User: The target is a nucleotidyltransferase from Acidithiobacillaceae.

Target sequence: MAKSQQQSRLRRLLVVESARIMADEGVVDFRVAKEKAARRLGAGGDAQQDWPSNAEIEEELQSRLQLFHGQVHEAELRQLREQAAQAMQWLAEFRPRLTGPVLTGTATRHAPVTLHLFVDAPESVIFFLMDQKVAYEEVWQRLHYGDAPARDYPCLKLNFAGADLRLVLFDLDEDRRSPASPVDGRPLRRATLAQLQKLLVESVPNPV

Starting minibinder sequence: MELEELRREAARYGPVLLDFLDEAERRDDEGARDVVFRYSRSKHASRKSIFVFARLIQALFEYRARRRRR

Folding the sequences together gives this model.
Amino acid sequence: MAKSQQQSRLRRLLVVESARIMADEGVVDFRVAKEKAARRLGAGGDAQQDWPSNAEIEEELQSRLQLFHGQVHEAELRQLREQAAQAMQWLAEFRPRLTGPVLTGTATRHAPVTLHLFVDAPESVIFFLMDQKVAYEEVWQRLHYGDAPARDYPCLKLNFAGADLRLVLFDLDEDRRSPASPVDGRPLRRATLAQLQKLLVESVPNPV
Amino acid sequence: MELEELRREAARYGPVLLDFLDEAERRDDEGARDVVFRYSRSKHASRKSIFVFARLIQALFEYRARRRRR
Repeated sequence: MAKSQQQSRLRRLLVVESARIMADEGVVDFRVAKEKAARRLGAGGDAQQDWPSNAEIEEELQSRLQLFHGQVHEAELRQLREQAAQAMQWLAEFRPRLTGPVLTGTATRHAPVTLHLFVDAPESVIFFLMDQKVAYEEVWQRLHYGDAPARDYPCLKLNFAGADLRLVLFDLDEDRRSPASPVDGRPLRRATLAQLQKLLVESVPNPV
Repeated sequence: MELEELRREAARYGPVLLDFLDEAERRDDEGARDVVFRYSRSKHASRKSIFVFARLIQALFEYRARRRRR
């Protein structure tokens, strides 16, 4: 058996275990999942060049959620999407866009609901949250566009109706391009409330 | 947070932000929000300094609320 076949076997084991950790243990960060998988497989000292891409893990995660979590996954995803729709209505004045695993369908019940907001005056979001008496934590998220260097964007973390809500603040004119997806580096998908509502309508089971 | 802590924090971002905080302390809560808006449109503001100032104003409002309960 060739050395490249053994490397391919390890890579596939890492894909499967990383996806299992994300699906079953609620880990949302690809790097954390990969590191945990490598430790469990005894590959922590191996060269990280052989580690799977995030796209490989995302594909396996999608497949695993369909095969082993079926109706529970669909129910949890639908609940997160309904919470996202409520949040987007609540934040309507800030031009919200849904992104991330809740949009793409790989979110587990532990996943954050990530919204991109487009504002002229970023303090308006802070004062809105103050007026609503909603506590939040300010953090910074590194994002980049295509090949450009990464920049820090303000991110407000808060609880909304039981969901872990993440609000990433952009200038008004940044809605023309999306930052790179952490999955594959392509422009990140964003959805309007109308697009999310259409997705929710299409997924509702008909009564028998 | 006490007023002197607010001033120390503002001073870390320079005398211009501290001047805006001093003005906000002289205004009621609605006027203090207007001071943040005016700062945010100035050439001295950065995205980070705007968020710092808004958090300082939030702390100012909490300080004022504690004083009113007295």

Model: All structures and binding effects here come from computation rather than measurement.

User: Is R47E/R55A/F61D an upgrade on the starting binder?

Model: No, a large predicted downgrade, with no reliable bound model. In the parent sequence, binder R47 forms salt bridges with target D171 and E174, R55 grazes target Y136 and E138, and F61 rests on target M130. The mutations plausibly put one acid against other acids and another against a nonpolar side chain, but their effects can't be separated.

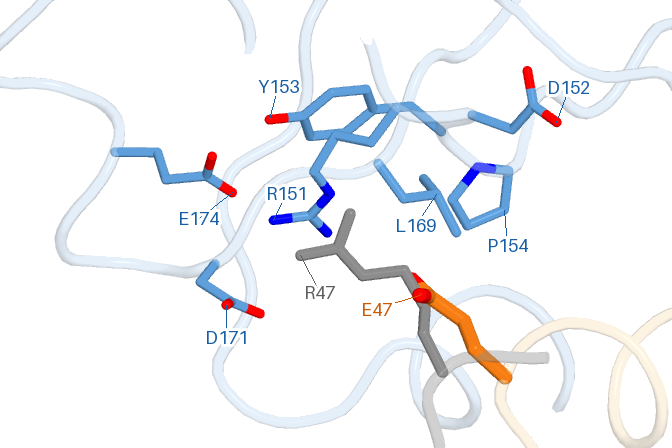
Binder R47E near target R151, D171 and E174, with the old side chain gray, the new one orange and target residues blue. Each close-up shows one of several predicted models, with close polar atoms joined by dashes; the discussion ignores those that don't recur across predictions.

User: How would F37L/R55V/I57S change the interaction with the target?

Model: It would greatly weaken the predicted interaction, leaving no convincing complex. Binder F37, on helix 3, only brushes target E123. On helix 4, R55 is just as marginal against target Y136 and E138, as is I57 against target F127. Such faint contacts don't explain so large a loss.

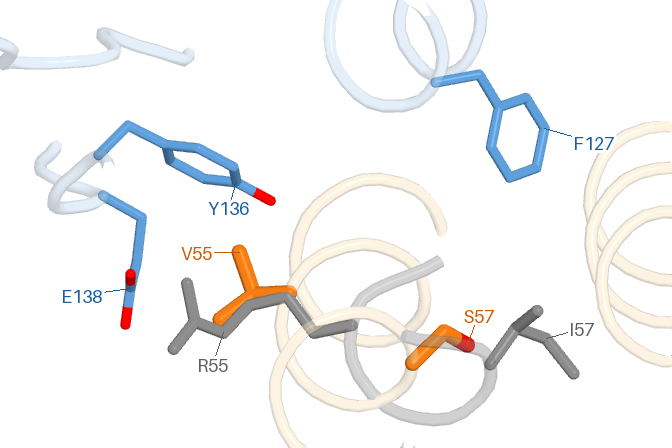
Binder R55V and I57S with target F127, Y136 and E138.

User: Compare the R33L/R55I/F61I mutant with the parent sequence: which binds more tightly?

Model: The parent, by a wide predicted margin. Binder R33 normally lies against target F127 and pairs with target D131, a salt bridge that leucine cannot make. F61I also changes the shape presented to target M130, and R55I removes a charge near target E138. Any of these could contribute, and the mutant's position on the target is uncertain.

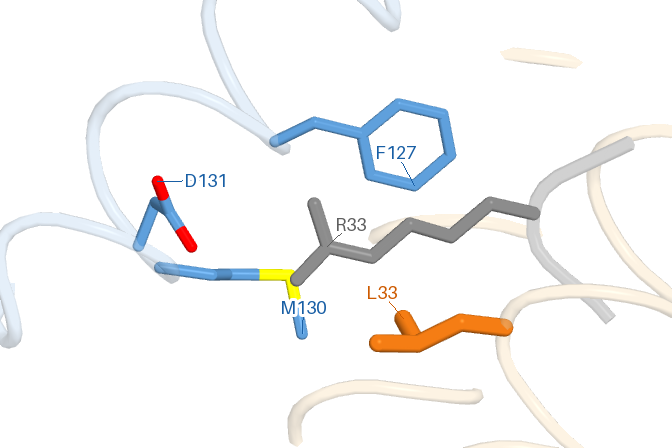
Binder R33L beside target F127, M130 and D131.

User: Would swapping the parent sequence for S40N/A54E/Q58W improve our hit?

Model: No, it is a major predicted setback, without a dependable docked structure. In the parent, S40 hydrogen bonds to target E123, A54 sits against target I126, and Q58 touches target M130 while hydrogen bonding to target Y136. All three side chains grow, and one brings a charge toward nonpolar I126, so crowding or a buried charge may be responsible.

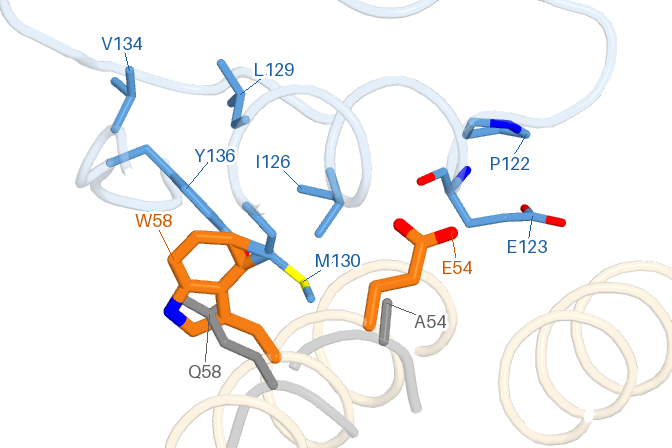
Binder Q58W and A54E facing target I126, M130 and Y136.

User: Would you expect R47Y/K48I/I57V to destabilise the complex?

Model: Yes, the complex is predicted to be less stable. Binder Y47 contacts target P122 and P154 but gives up arginine's salt bridges. I48 still meets target W140, as lysine does, while V57 loses the light touch on target F127. The more hydrophobic surface apparently doesn't repay what is lost, although no single mutation can be blamed.

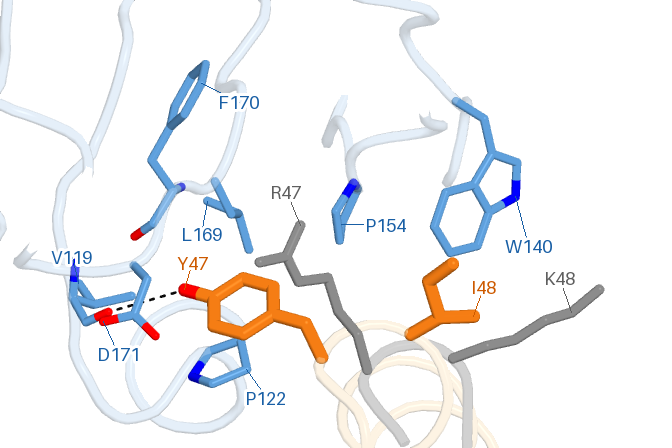
Binder R47Y and K48I with target P122, W140 and P154.

User: Hypothetically, would V36W make this binder worse or better?

Model: Much worse, by prediction. Binder V36, on helix 3, fits against target E123 and F127, whereas the mutant has no trustworthy bound arrangement. Tryptophan's double ring is probably too bulky for a space that suits valine.

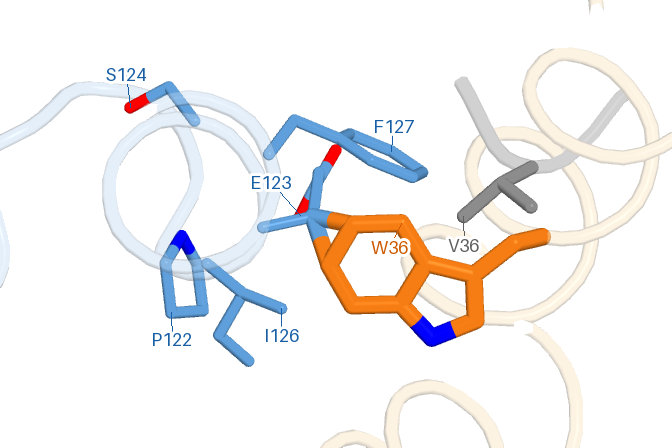
Binder V36W next to target E123 and F127.

User: Is F51R an upgrade?

Model: No, it is a severe computed downgrade, and no clear binding mode emerges. Binder F51 reaches from helix 4 into a patch formed by target P122, I126, E138, P154 and L169. That patch is mostly nonpolar, so it probably rewards a hydrophobic ring and penalises a charged group, even with E138 nearby.

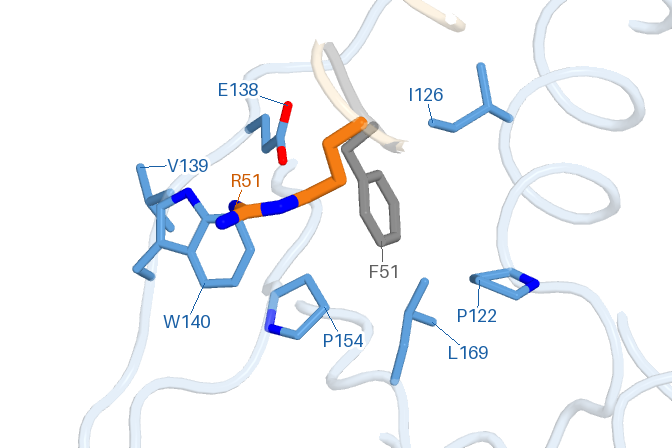
Binder F51R, overlaid on the parent's pose, among target P122, I126, E138, P154 and L169.

User: How would R47K change the interaction?

Model: It likely wouldn't change predicted binding, so the parent stays. Binder R47 contacts target Y153 and P154 and bridges to D171 and E174, but also sits near the target's positive R151. K47 loses both the bridges and that repulsion, and lies against target W140 and P154. This suggests the bridges are dispensable when other contacts compensate.

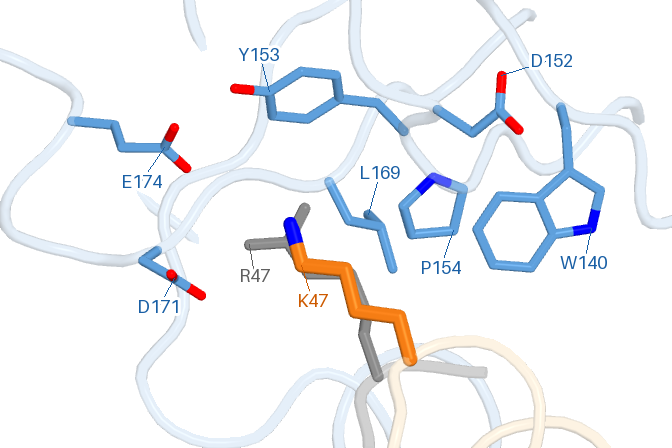
Binder R47K with target W140, P154, D171 and E174.

User: Which binds more tightly, R47H/K48Y/F51Y or the parent sequence?

Model: The parent is predicted to bind far more tightly, and the mutant cannot be placed with confidence. Binder R47 and K48, which lie against target P154 and W140 respectively, become rigid rings. F51Y adds a hydroxyl at the largely nonpolar patch around target I126 and L169. Burying it could be costly, but that mutation isn't isolated here.

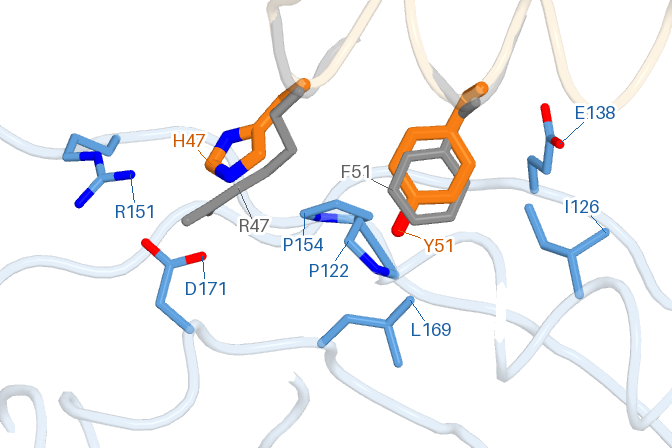
Binder F51Y and R47H near target I126, P154, L169 and D171.

User: Would swapping the parent for the F37L mutant improve our hit?

Model: No, it is a large computed setback, with no well-defined complex. Binder F37 only skims target E123, so its contacts don't account for this; perhaps the flat ring supports the local structure in a way branched leucine can't. F37L alone could therefore explain the F37L/R55V/I57S result, without showing that the other two mutations are harmless.

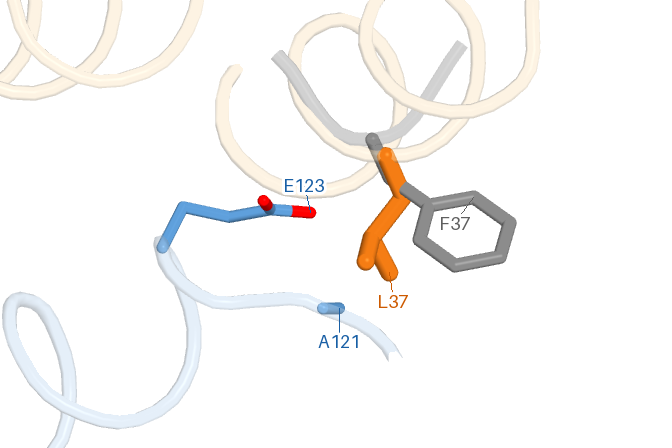
Binder F37L beside target A121 and E123.

User: Would you expect S40R/R47L/K48R to destabilise the complex?

Model: No, the complex is predicted to be much more stable, and this mutant becomes the parent sequence. Binder R40 replaces serine's hydrogen bond to target E123 with a salt bridge and lies along target A121 and P122. L47 trades arginine's mix of attraction and repulsion for nonpolar contact with target P122, W140 and P154. R48 stays against target W140 and adds a salt bridge to D152. Each side chain seems well matched to its surroundings, but the gain belongs to the set.

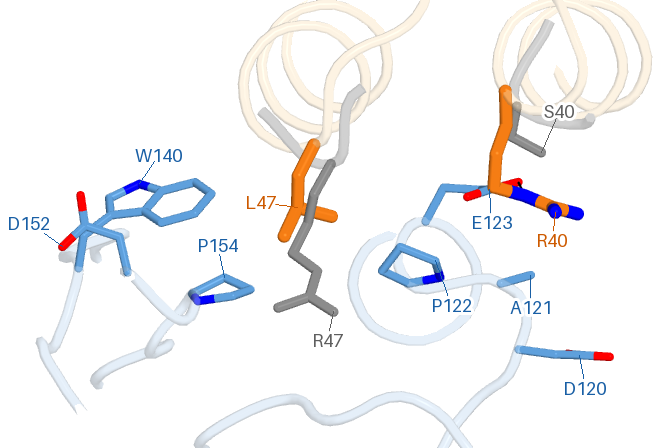
Binder R47L and S40R with target A121, P122, E123, W140 and P154.

User: Would R33Q make this new parent worse at binding or better?

Model: Worse, according to the prediction. Binder Q33 keeps the contact with target F127, but its neutral amide cannot replace the salt bridge to target D131. That points to the charge pair as a useful part of the interface.

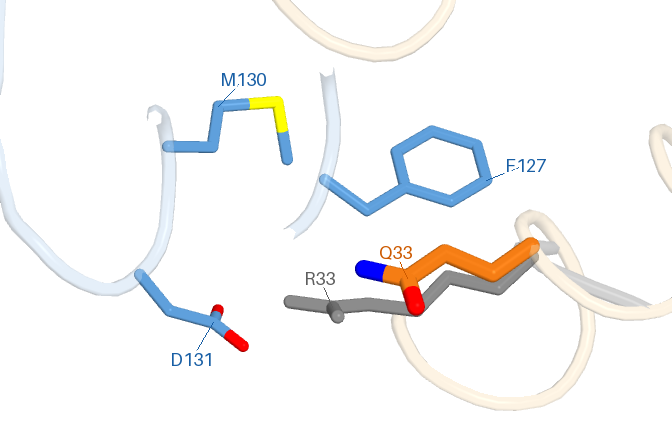
Binder R33Q near target F127 and D131.

User: Is A54W an upgrade?

Model: No, a steep predicted downgrade, with no credible bound structure. The methyl group of binder A54 sits directly against target I126, and tryptophan there would probably hold helix 4 off the surface. A size limit also fits the earlier mutant containing A54E.

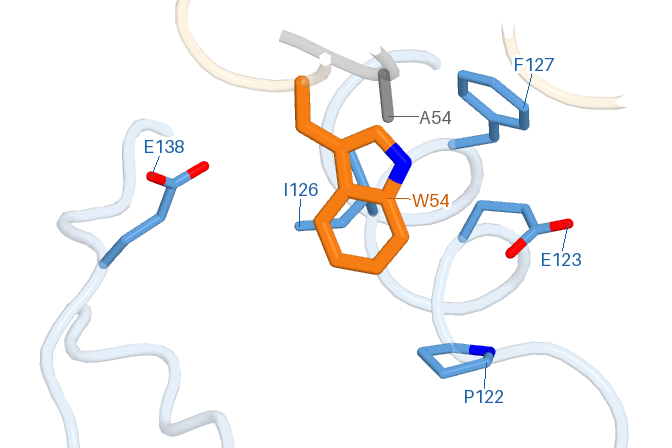
Binder A54W facing target E123, I126 and F127.

User: How would F37H change the interaction with the target?

Model: It is predicted to strengthen it, and F37H joins the parent sequence. Where binder F37 hardly reaches target A121 and E123, H37 hydrogen bonds to E123 and packs against both E123 and target F127. Histidine keeps a flat aromatic ring, which leucine lacks, and adds polar nitrogens, which may explain why the two replacements fare so differently.

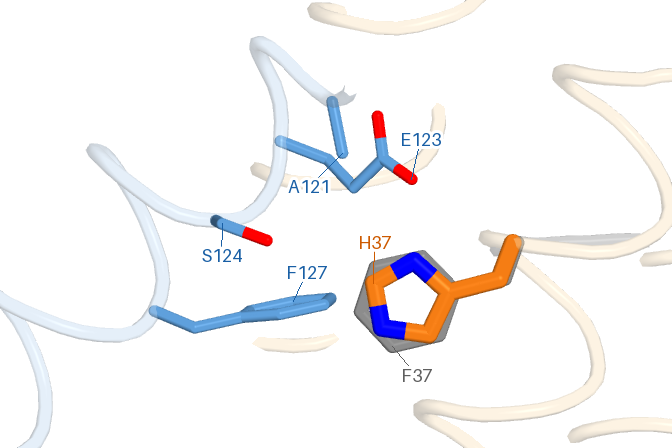
Binder F37H with target A121, E123 and F127.

User: Compare D28P/R33K/F51M with the parent sequence: which binds more tightly?

Model: The parent does, by a large computed margin. Binder K33 still touches target F127 but loses the bridge to D131, despite its charge. M51 keeps target P122, I126 and P154 and gains W140, but loses E138 and L169. Binder H37 also loses its hold on target E123 and F127. Position 28, in a binder loop, has no stable target contact either way, so any effect of proline would be indirect. The blame can't be divided among the mutations.

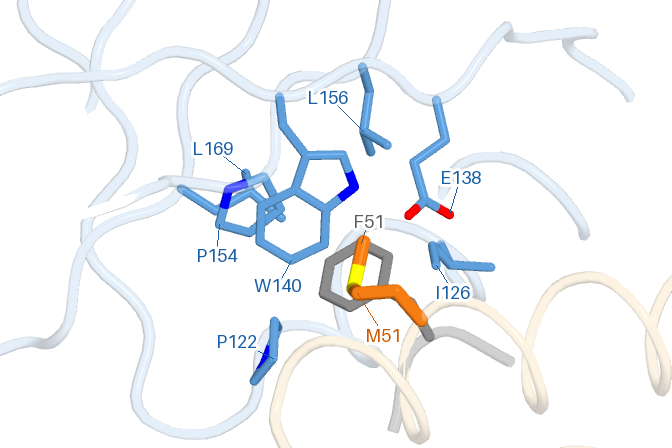
Binder F51M among target P122, I126, W140, P154 and L169.

User: Would swapping the parent for I57V improve our hit?

Model: No, it is a lateral change in the predictions, and I57 stays. Binder I57 rests on target F127 in this parent, while valine, one carbon smaller, only just reaches it. That extra contact seems to contribute little.

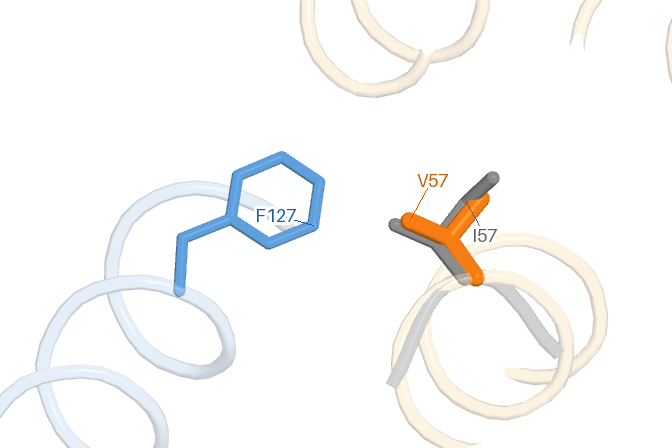
Binder I57V beside target F127.

User: Would you expect I50T to destabilise the complex?

Model: Yes, the modelled complex is destabilised. Binder T50 keeps isoleucine's contact with target E123 and adds P122, but its neighbours shift. Binder R40 gives up target A121 and the E123 salt bridge, instead bonding to the backbone of target D120 and pairing with D171. Target W140 loses binder L47 and gains F51. The smaller, polar threonine may unsettle a better arrangement, so new contacts need not mean improvement.

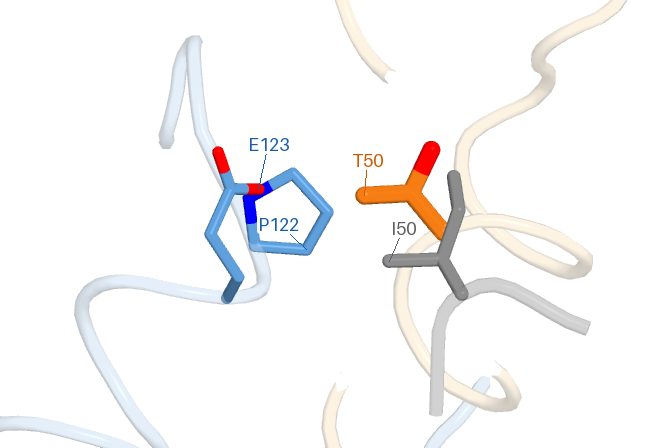
Binder I50T next to target P122 and E123.

User: Hypothetically, would R33K/I50T/V52A make binding worse or better?

Model: Far worse in the prediction, with the bound geometry unresolved. I50T is already unfavorable alone, and binder K33 misses target D131 in the earlier mutant, so those costs may combine. Binder V52 makes no consistent target contact, and the effect of shortening it is unknown.

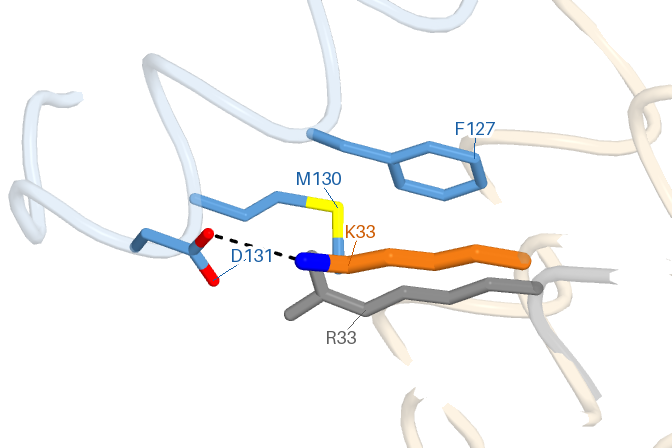
Binder R33K with target F127, M130 and D131.

User: Which design is best overall?

Model: The F37H/S40R/R47L/K48R mutant, which has a confidently modelled interface and is predicted to bind far better than the starting design.

Final sequence: MELEELRREAARYGPVLLDFLDEAERRDDEGARDVVHRYRRSKHASLRSIFVFARLIQALFEYRARRRRR

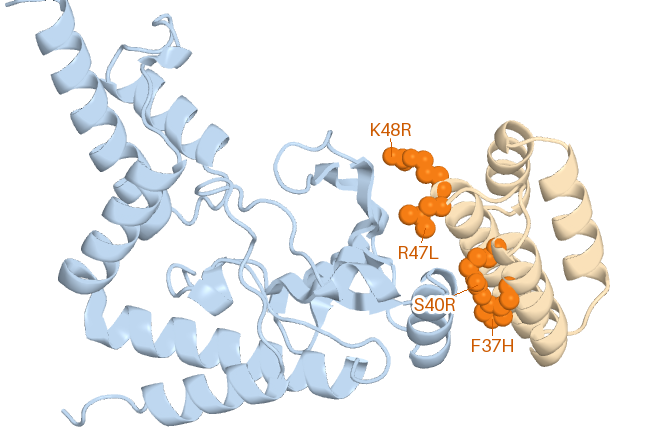
The whole final complex, with the target pale blue, the binder pale orange and the side chains changed by F37H/S40R/R47L/K48R as orange spheres.

User: What does this target want from a binder?

Model: The predictions favor a nonpolar centre edged with partners for the target's acids. On binder helix 4, F51 covers the patch around target P122, I126, P154 and L169, with L47 alongside against target W140. Isoleucine is preferred to threonine at binder position 50, and V36 and A54 appear to need small side chains.

Around that centre, the favored design pairs binder R33 with target D131, R40 with E123 and R48 with D152, while binder H37 offers E123 a ring that can hydrogen bond. R40, L47 and R48 are supported only as a group. Binder R55 pairs with target E138, Q58 hydrogen bonds to target Y136 and F61 covers target M130, though none is tested alone.

The predictions argue against bulky rings at binder positions 36 and 54, arginine at 51, leucine at 37, and giving up the salt bridge at 33.